The target is arsenate reductase from Micrococcaceae.

Target sequence: MTSSNSSGPTVLFVCNTNGGKSQLAAALLRRAAGDSVQVQSAGLIPAHHVNELVASVAEEVGADMRSEVPSALSDEALRAADKVIIVGEAQVPELEGVPMERWVPAEAPASLATDHERMEFLREDLAARVSELAKELGSAAE

Starting binder sequence: NKLPKNASKKEIREILREMIKEFIDSDEPDYVRKNEDKLESIVKRVDLEELKNSGDIEDKAAYRILAFFIAFKKEEEEKRQQ

Co-folded model of the target and the binder:
Amino acid sequence: MTSSNSSGPTVLFVCNTNGGKSQLAAALLRRAAGDSVQVQSAGLIPAHHVNELVASVAEEVGADMRSEVPSALSDEALRAADKVIIVGEAQVPELEGVPMERWVPAEAPASLATDHERMEFLREDLAARVSELAKELGSAAE
Amino acid sequence: NKLPKNASKKEIREILREMIKEFIDSDEPDYVRKNEDKLESIVKRVDLEELKNSGDIEDKAAYRILAFFIAFKKEEEEKRQQ
């Protein structure tokens, strides 16, 4: 059965724990694209809760991830996505017929003194990539 | 924080179980950097293919942490050569 949804494309972000990087990317894309893109995220070894510091830097720019619960990556989610993006160095097993793109965020400069500053740096890197992705998907904003 | 020299397979499995718990509550690059010596020792002492193909969910999680570590170290070496 083909999908009966008339919603826009589905983007799946994946990292190791789904507590940080994939949740942040997903929250940023939801903010940027609204209902025009179906956004999901998952992890290889799901954490129990989203990372509090990452959630805080997301909130600072109006992106919500505190309501999310980390979840395990499944073959079903991979096959259902129109675009799969691995954020960071998670070693996601190959799945036949499912292409996967990788975003390796720039490493924060050693001069950044605090974990918060390092997470702000991560957020900005992902926000730039998310903005470009939203344009590529032909979001309703254009 | 080094792996005991003569750790048994059972002892290594218990160490990996604890590392899984710590890993999921941590920042991944920070965890790997803080535990580099232990991870290097474990990688030399375990059968990665056996862990990858195991039916045990904790063995698979251990494999994923070790695979992340290997990729992370490879990337660091490539940066140093630039």

All structures and binding effects described here are computed predictions; none has been measured.

Is binding predicted to be tighter or looser after F68→Q?

Looser. The mutation replaces an aromatic ring in the binder's helix 4 with a polar amide. Neither version can be placed reliably on the target, so contacts cannot explain the drop. The starting binder remains the running best.

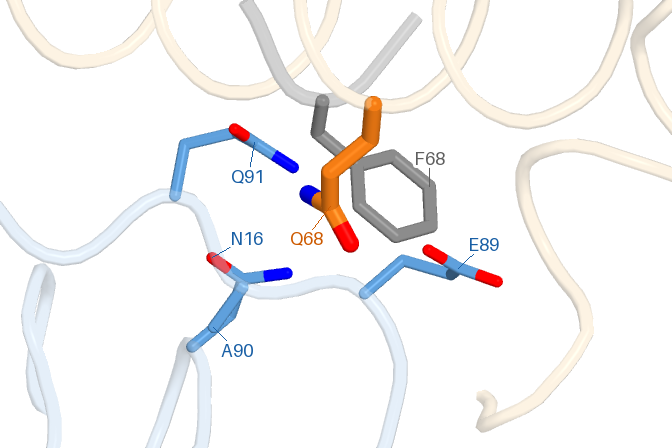
F68→Q with target N16, E89, A90 and Q91, showing the old side chain in gray, the new one in orange and target residues in blue. In every panel, a dashed line is a polar contact in that particular model; the text counts only contacts that most of the models share.

Suppose K79→Y were present. Would the binder be expected to bind more poorly?

Yes, it would. A positive charge near the end of helix 4 gives way to an aromatic side chain. The binding geometry is uncertain with either residue, so the cause is unclear. The mutation is dropped.

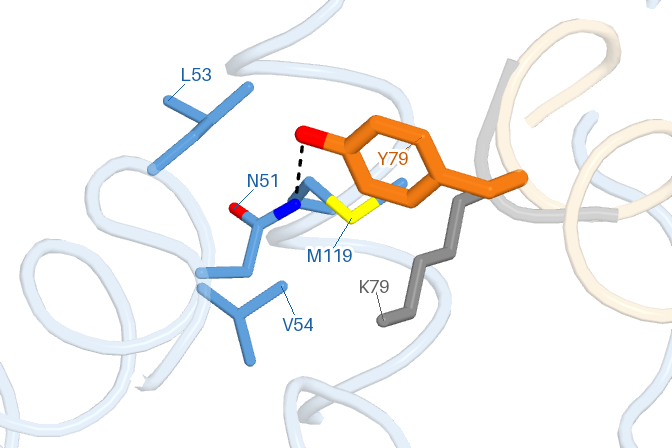
K79→Y with target N51, L53, V54 and M119, the old binder overlaid on the new pose.

What happens to predicted binding with I20→S + E28→Q + R33→A?

It gets weaker. The binder gives up a hydrophobic side chain in helix 1 and two charges in helix 2. It still has no dependable placement, and no single mutation can be blamed. The starting binder stays.

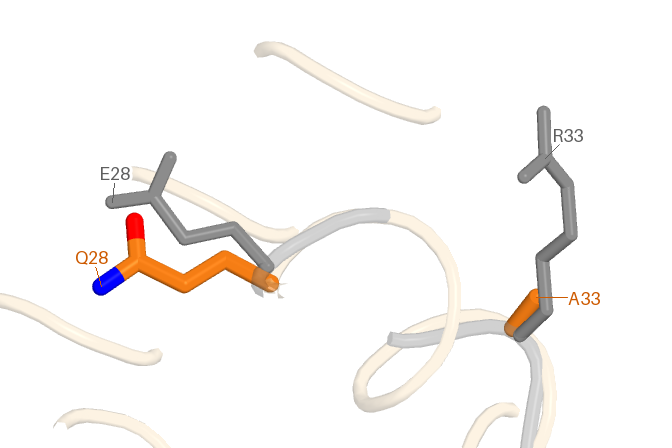
E28→Q and R33→A, the old binder overlaid on the new pose, with no target residue near enough to draw.

Does R64→Y make the modelled complex less stable?

No, it becomes far more stable. The binder now takes up a well-defined position, with Y64 in its helix 4 resting against target L44, I45 and P93. This nonpolar patch probably suits an aromatic ring much better than a flexible, charged arginine. The variant becomes the running best.

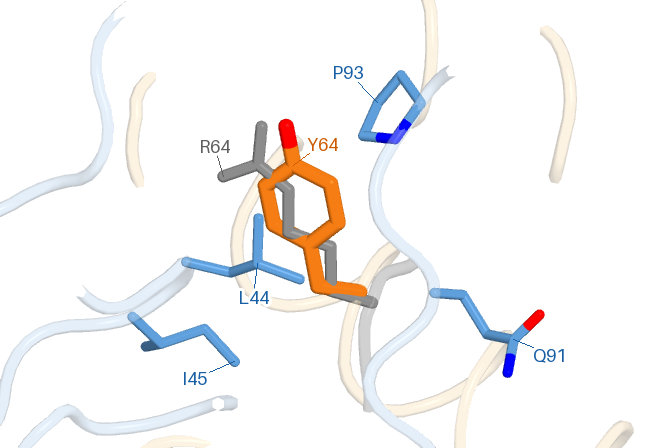
R64→Y with target L44, I45, Q91 and P93.

Does I24→A + A67→L + F68→L hurt or help predicted binding?

It hurts badly. In the binder's helix 1, I24 lies against target I45 and A47, whereas alanine only grazes target T17 and A47. In helix 4, the larger L67 all but loses the contact A67 has with target Q91, while L68 still meets target E89. The binder shifts, and its R33 loses a salt bridge to target E107. Lost bulk at 24 and crowding at 67 may both contribute. None of the three is kept.

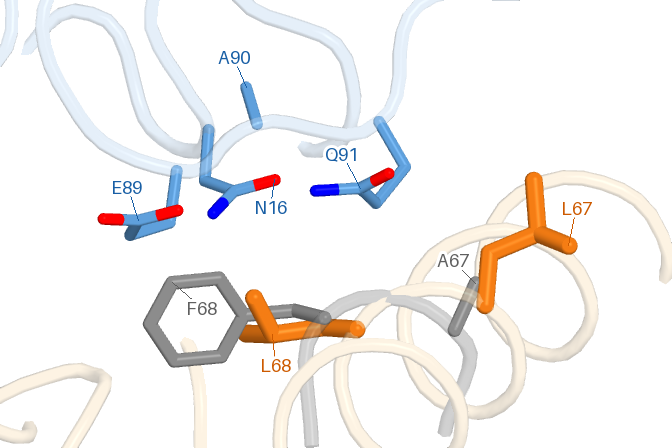
F68→L and A67→L with target N16, E89, A90 and Q91.

Is computed binding tighter or looser after I24→T?

Looser. Isoleucine's packing against target I45 and A47 gives way to glancing contact with target T17 and I45. Threonine is branched like isoleucine but shorter and more polar, so it probably covers this surface less well. The running best keeps I24.

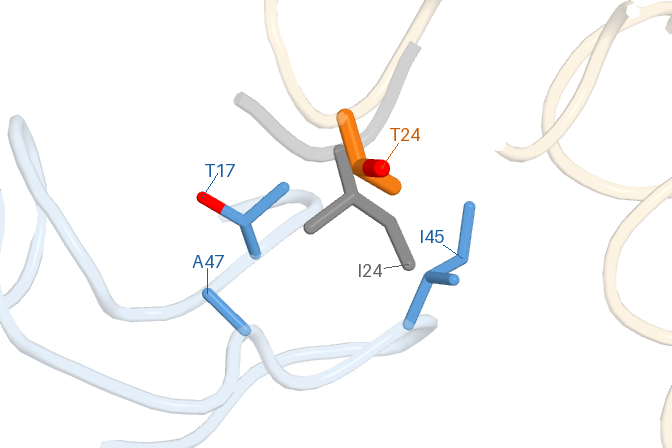
I24→T with target T17, I45 and A47.

Suppose the binder carried E36→D. Would its predicted binding be poorer?

No, about as good as before. This helix 2 position makes no lasting contact with the target as either residue, and shortening the side chain preserves its charge. The mutation is not carried forward.

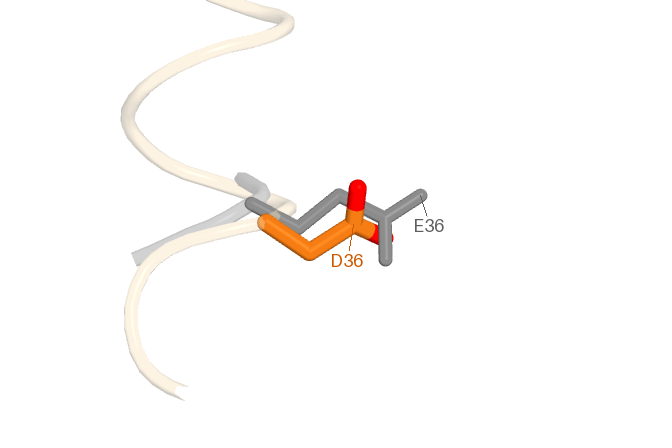
E36→D, with no target residue near enough to draw.

What happens to modelled binding if we go with E28→F?

It gets much weaker. E28, in the binder's helix 2, sits against target N16, hydrogen bonds to it and forms a salt bridge with target K21. Phenylalanine can supply neither polar interaction, which may be why the variant no longer has a reliable position on the target. E28 stays.

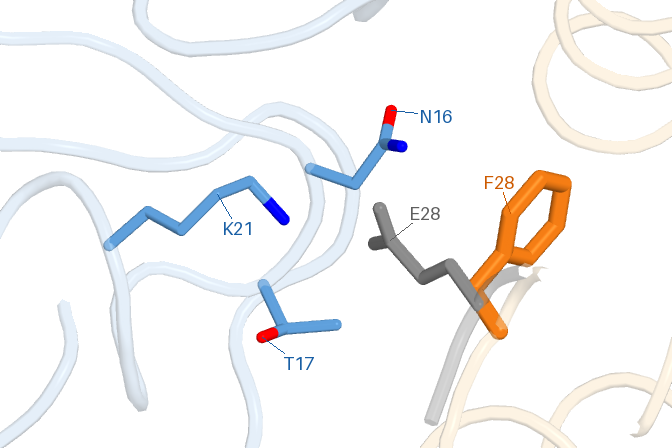
E28→F with target N16, T17 and K21, the variant overlaid on the earlier design's pose.

Does Y64→F make the predicted association less stable?

Yes, it does. Both rings lie against target L44, I45 and P93, and binder F23 even gains contact with target T17. The mutation removes only a hydroxyl group, and the contacts do not reveal why that matters here. The running best retains Y64.

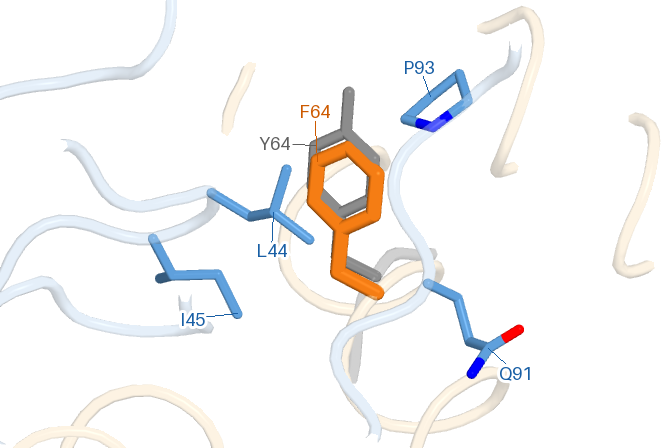
Y64→F with target L44, I45, Q91 and P93.

Is P29→K expected to hurt or help binding?

It is expected to help. Proline in the binder's helix 2 has no persistent target contact, while lysine just reaches target E89 and E107. A positive charge near two acidic side chains plausibly adds attraction, even though binder E28 stops packing against target N16. This variant, carrying R64→Y + P29→K, is now the running best.

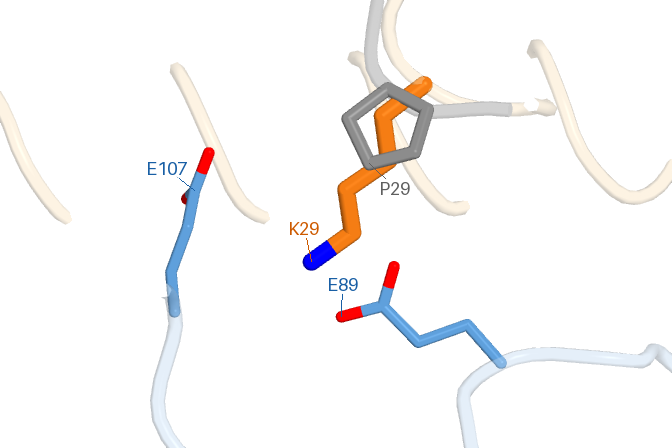
P29→K with target E89 and E107.

With K29 in the binder, is predicted binding tighter or looser after Y64→F?

Neither, really. Either ring again covers target L44, I45 and P93. This suggests that the ring does most of the work, and that the value of the hydroxyl depends on the rest of the binder. Y64 is retained.

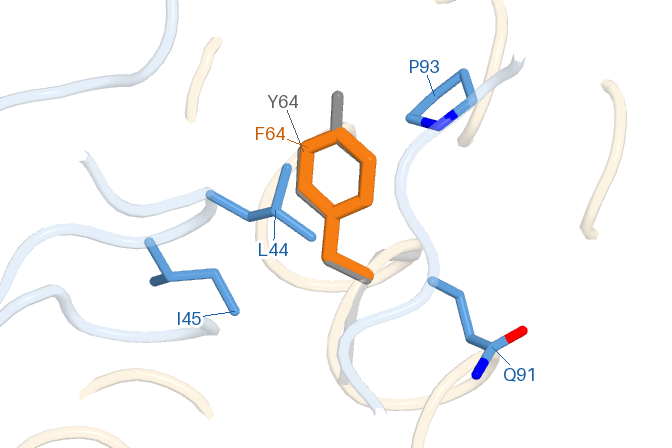
Y64→F in the K29 binder, with target L44, I45, Q91 and P93.

Suppose F23→K were present. Would the predictions show a poorer binder?

Yes, a far poorer one. F23 in the binder's helix 1 spans target N16, T17 and I45, and with lysine there the binder's placement becomes uncertain. A narrow, charged side chain is probably a poor substitute for the ring's broad nonpolar face. The running best is unchanged.

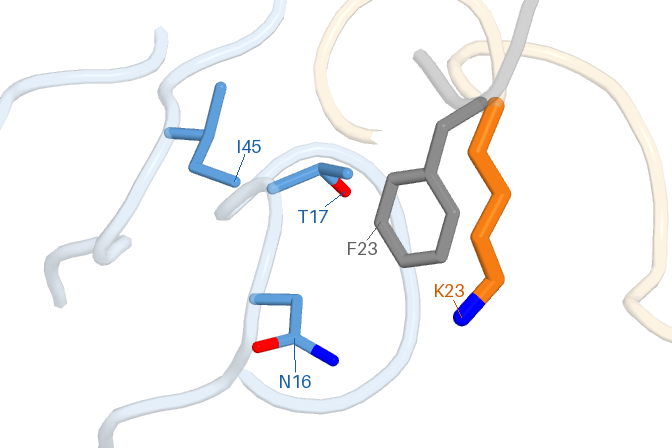
F23→K with target N16, T17 and I45.

What does I65→L do to computed binding?

Very little; it is roughly unchanged. Both of these similar hydrophobic residues only brush target I45 from the binder's helix 4. Elsewhere, binder K29 gains a salt bridge with target E107, without an evident overall benefit. The variant is set aside.

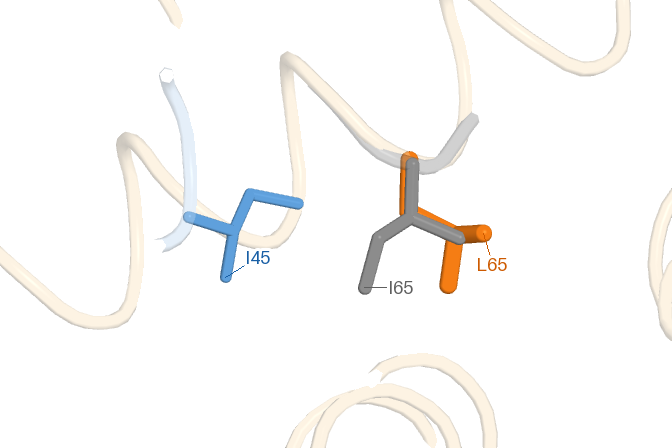
I65→L with target I45.

Does A61→Q + I65→L + E75→K make the modelled association less stable?

No, it becomes more stable. All three lie in the binder's helix 4. Q61 meets target I45 as alanine does, and position 65 still only skims that residue. The clearest change is at 75, where a negative charge close to target E89 becomes a lysine that lies against it and forms a salt bridge. Binder I24 also gains contact with target T17, and binder K29 takes over from R33 in pairing with target E107.

Turning repulsion into attraction is a likely explanation, especially as I65→L does little alone, but no variant separates E75→K from A61→Q. All three mutations enter the running best.

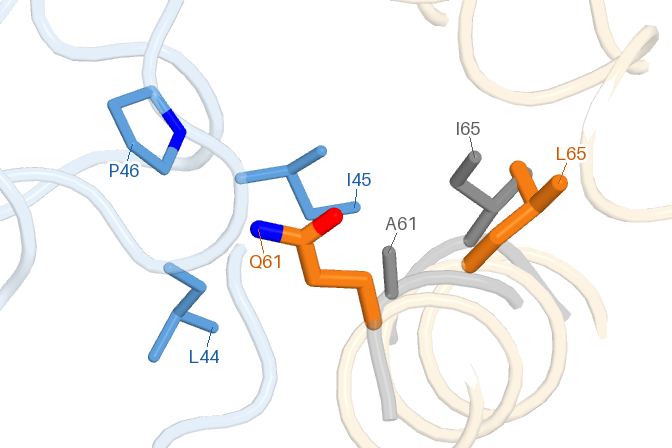
A61→Q and I65→L with target L44, I45 and P46.

Does E28→S + L65→Y + A71→T hurt or help computed binding?

It hurts a great deal. Binder S28 hardly reaches target N16, and lacks both glutamate's hydrogen bond to it and the salt bridge to target K21. In helix 4, Y65 stays at the fringe of target I45, while T71 keeps alanine's contact with target Q91 and adds a hydrogen bond. Binder F23 loses its packing against target I45. Losing E28 is a plausible cause, given the effect of E28→F, though the other mutations may contribute. None is kept.

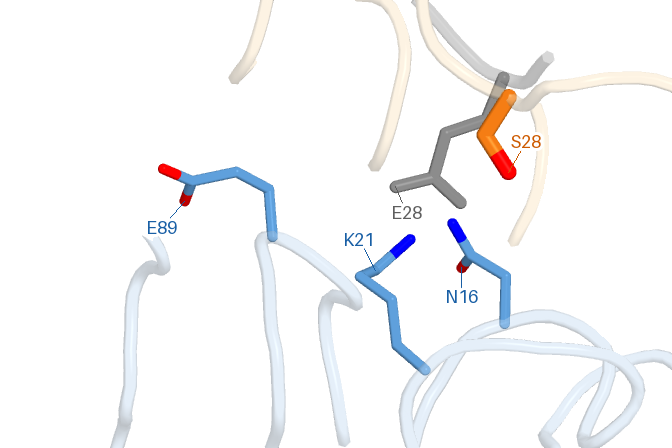
E28→S with target N16, K21 and E89.

So if I introduce F23→Y + E28→P + K79→Q, does predicted binding go down?

Yes, it drops. Binder Y23 keeps the ring's contacts with target T17 and I45 but not N16. Binder P28 rests against target N16 without glutamate's hydrogen bond or its salt bridge to target K21. Position 79 only grazes target E107 either way.

Meanwhile, binder I24 trades target T17 for H48, and binder F68 picks up target N16. The new packing apparently fails to offset the losses, though the mutations cannot be judged separately. The running best stands.

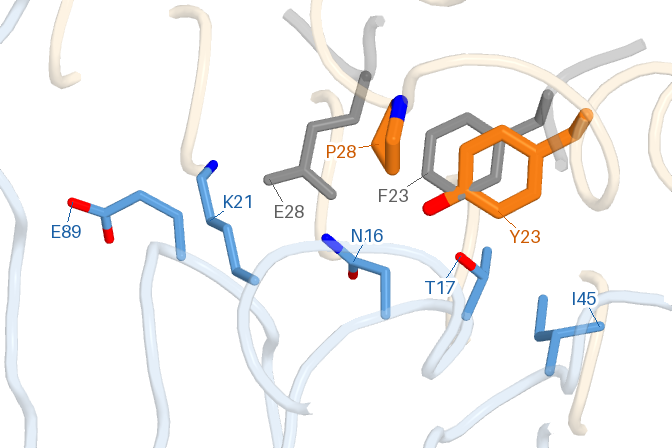
F23→Y and E28→P with target N16, T17, K21, I45 and E89.

Is modelled binding tighter or looser after I24→R + K29→D + E40→S?

Neither, really. Binder R24 keeps isoleucine's contacts with target I45 and A47, exchanges T17 for H48, and hydrogen bonds to the backbone of target P46. Its long side chain may supply the reach that alanine and threonine lack. Reversing the charge at binder position 29 moves its salt bridge from target E107 to K21, while position 40 in helix 2 has no consistent contact either way.

Binder D25 also gains packing and hydrogen bonds with target H48. Gains and losses seem to balance, and the variant is not adopted.

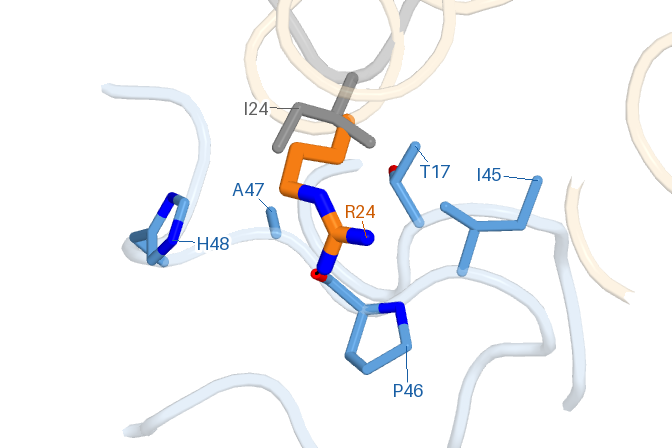
I24→R with target T17, I45, P46, A47 and H48.

Which design comes out best overall?

It is the one carrying P29→K + A61→Q + R64→Y + I65→L + E75→K. It is predicted to bind far better than the starting binder, and its interface is modelled with confidence.

Final binder sequence: NKLPKNASKKEIREILREMIKEFIDSDEKDYVRKNEDKLESIVKRVDLEELKNSGDIEDKQAYYLLAFFIAFKKKEEEKRQQ

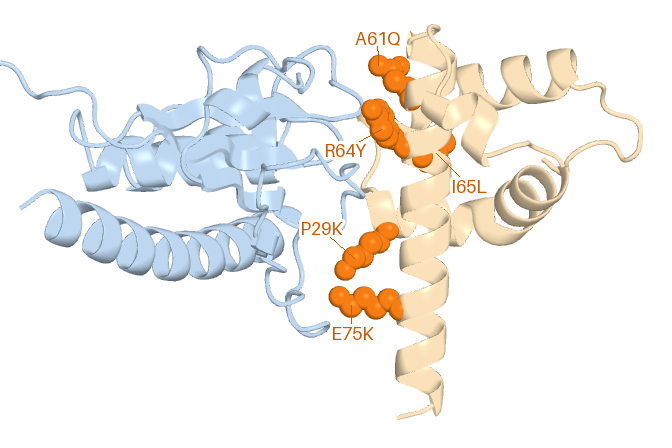
The whole final complex, with the target in pale blue, the binder in pale orange and side chains that differ from the start as orange spheres.

What does this target want from a binder?

The predictions favor nonpolar coverage around the target's I45 loop. An aromatic ring at binder position 64 lies against target L44, I45 and P93, with tyrosine matching or beating phenylalanine. Binder F23 covers target N16, T17 and I45, and position 24 appears to need enough length to pack against target I45 and A47. Along helix 4, Q61 meets target I45, F68 meets target E89, and the small A67 and A71 fit against target Q91, although their individual contributions are less certain.

They also favor complementary charges around that core: glutamate at binder position 28 for target N16 and K21, lysine at 75 for target E89, and lysine at 29 for target E107. Position 29 has some latitude, since aspartate can pair with target K21 in a combination that fares about as well.

The predictions argue against replacing the rings at binder positions 23 and 64 with positively charged side chains, shrinking I24 or giving up E28. Extra bulk at 67 and a negative charge at 75 also look unfavorable, though that evidence comes only from combined mutations.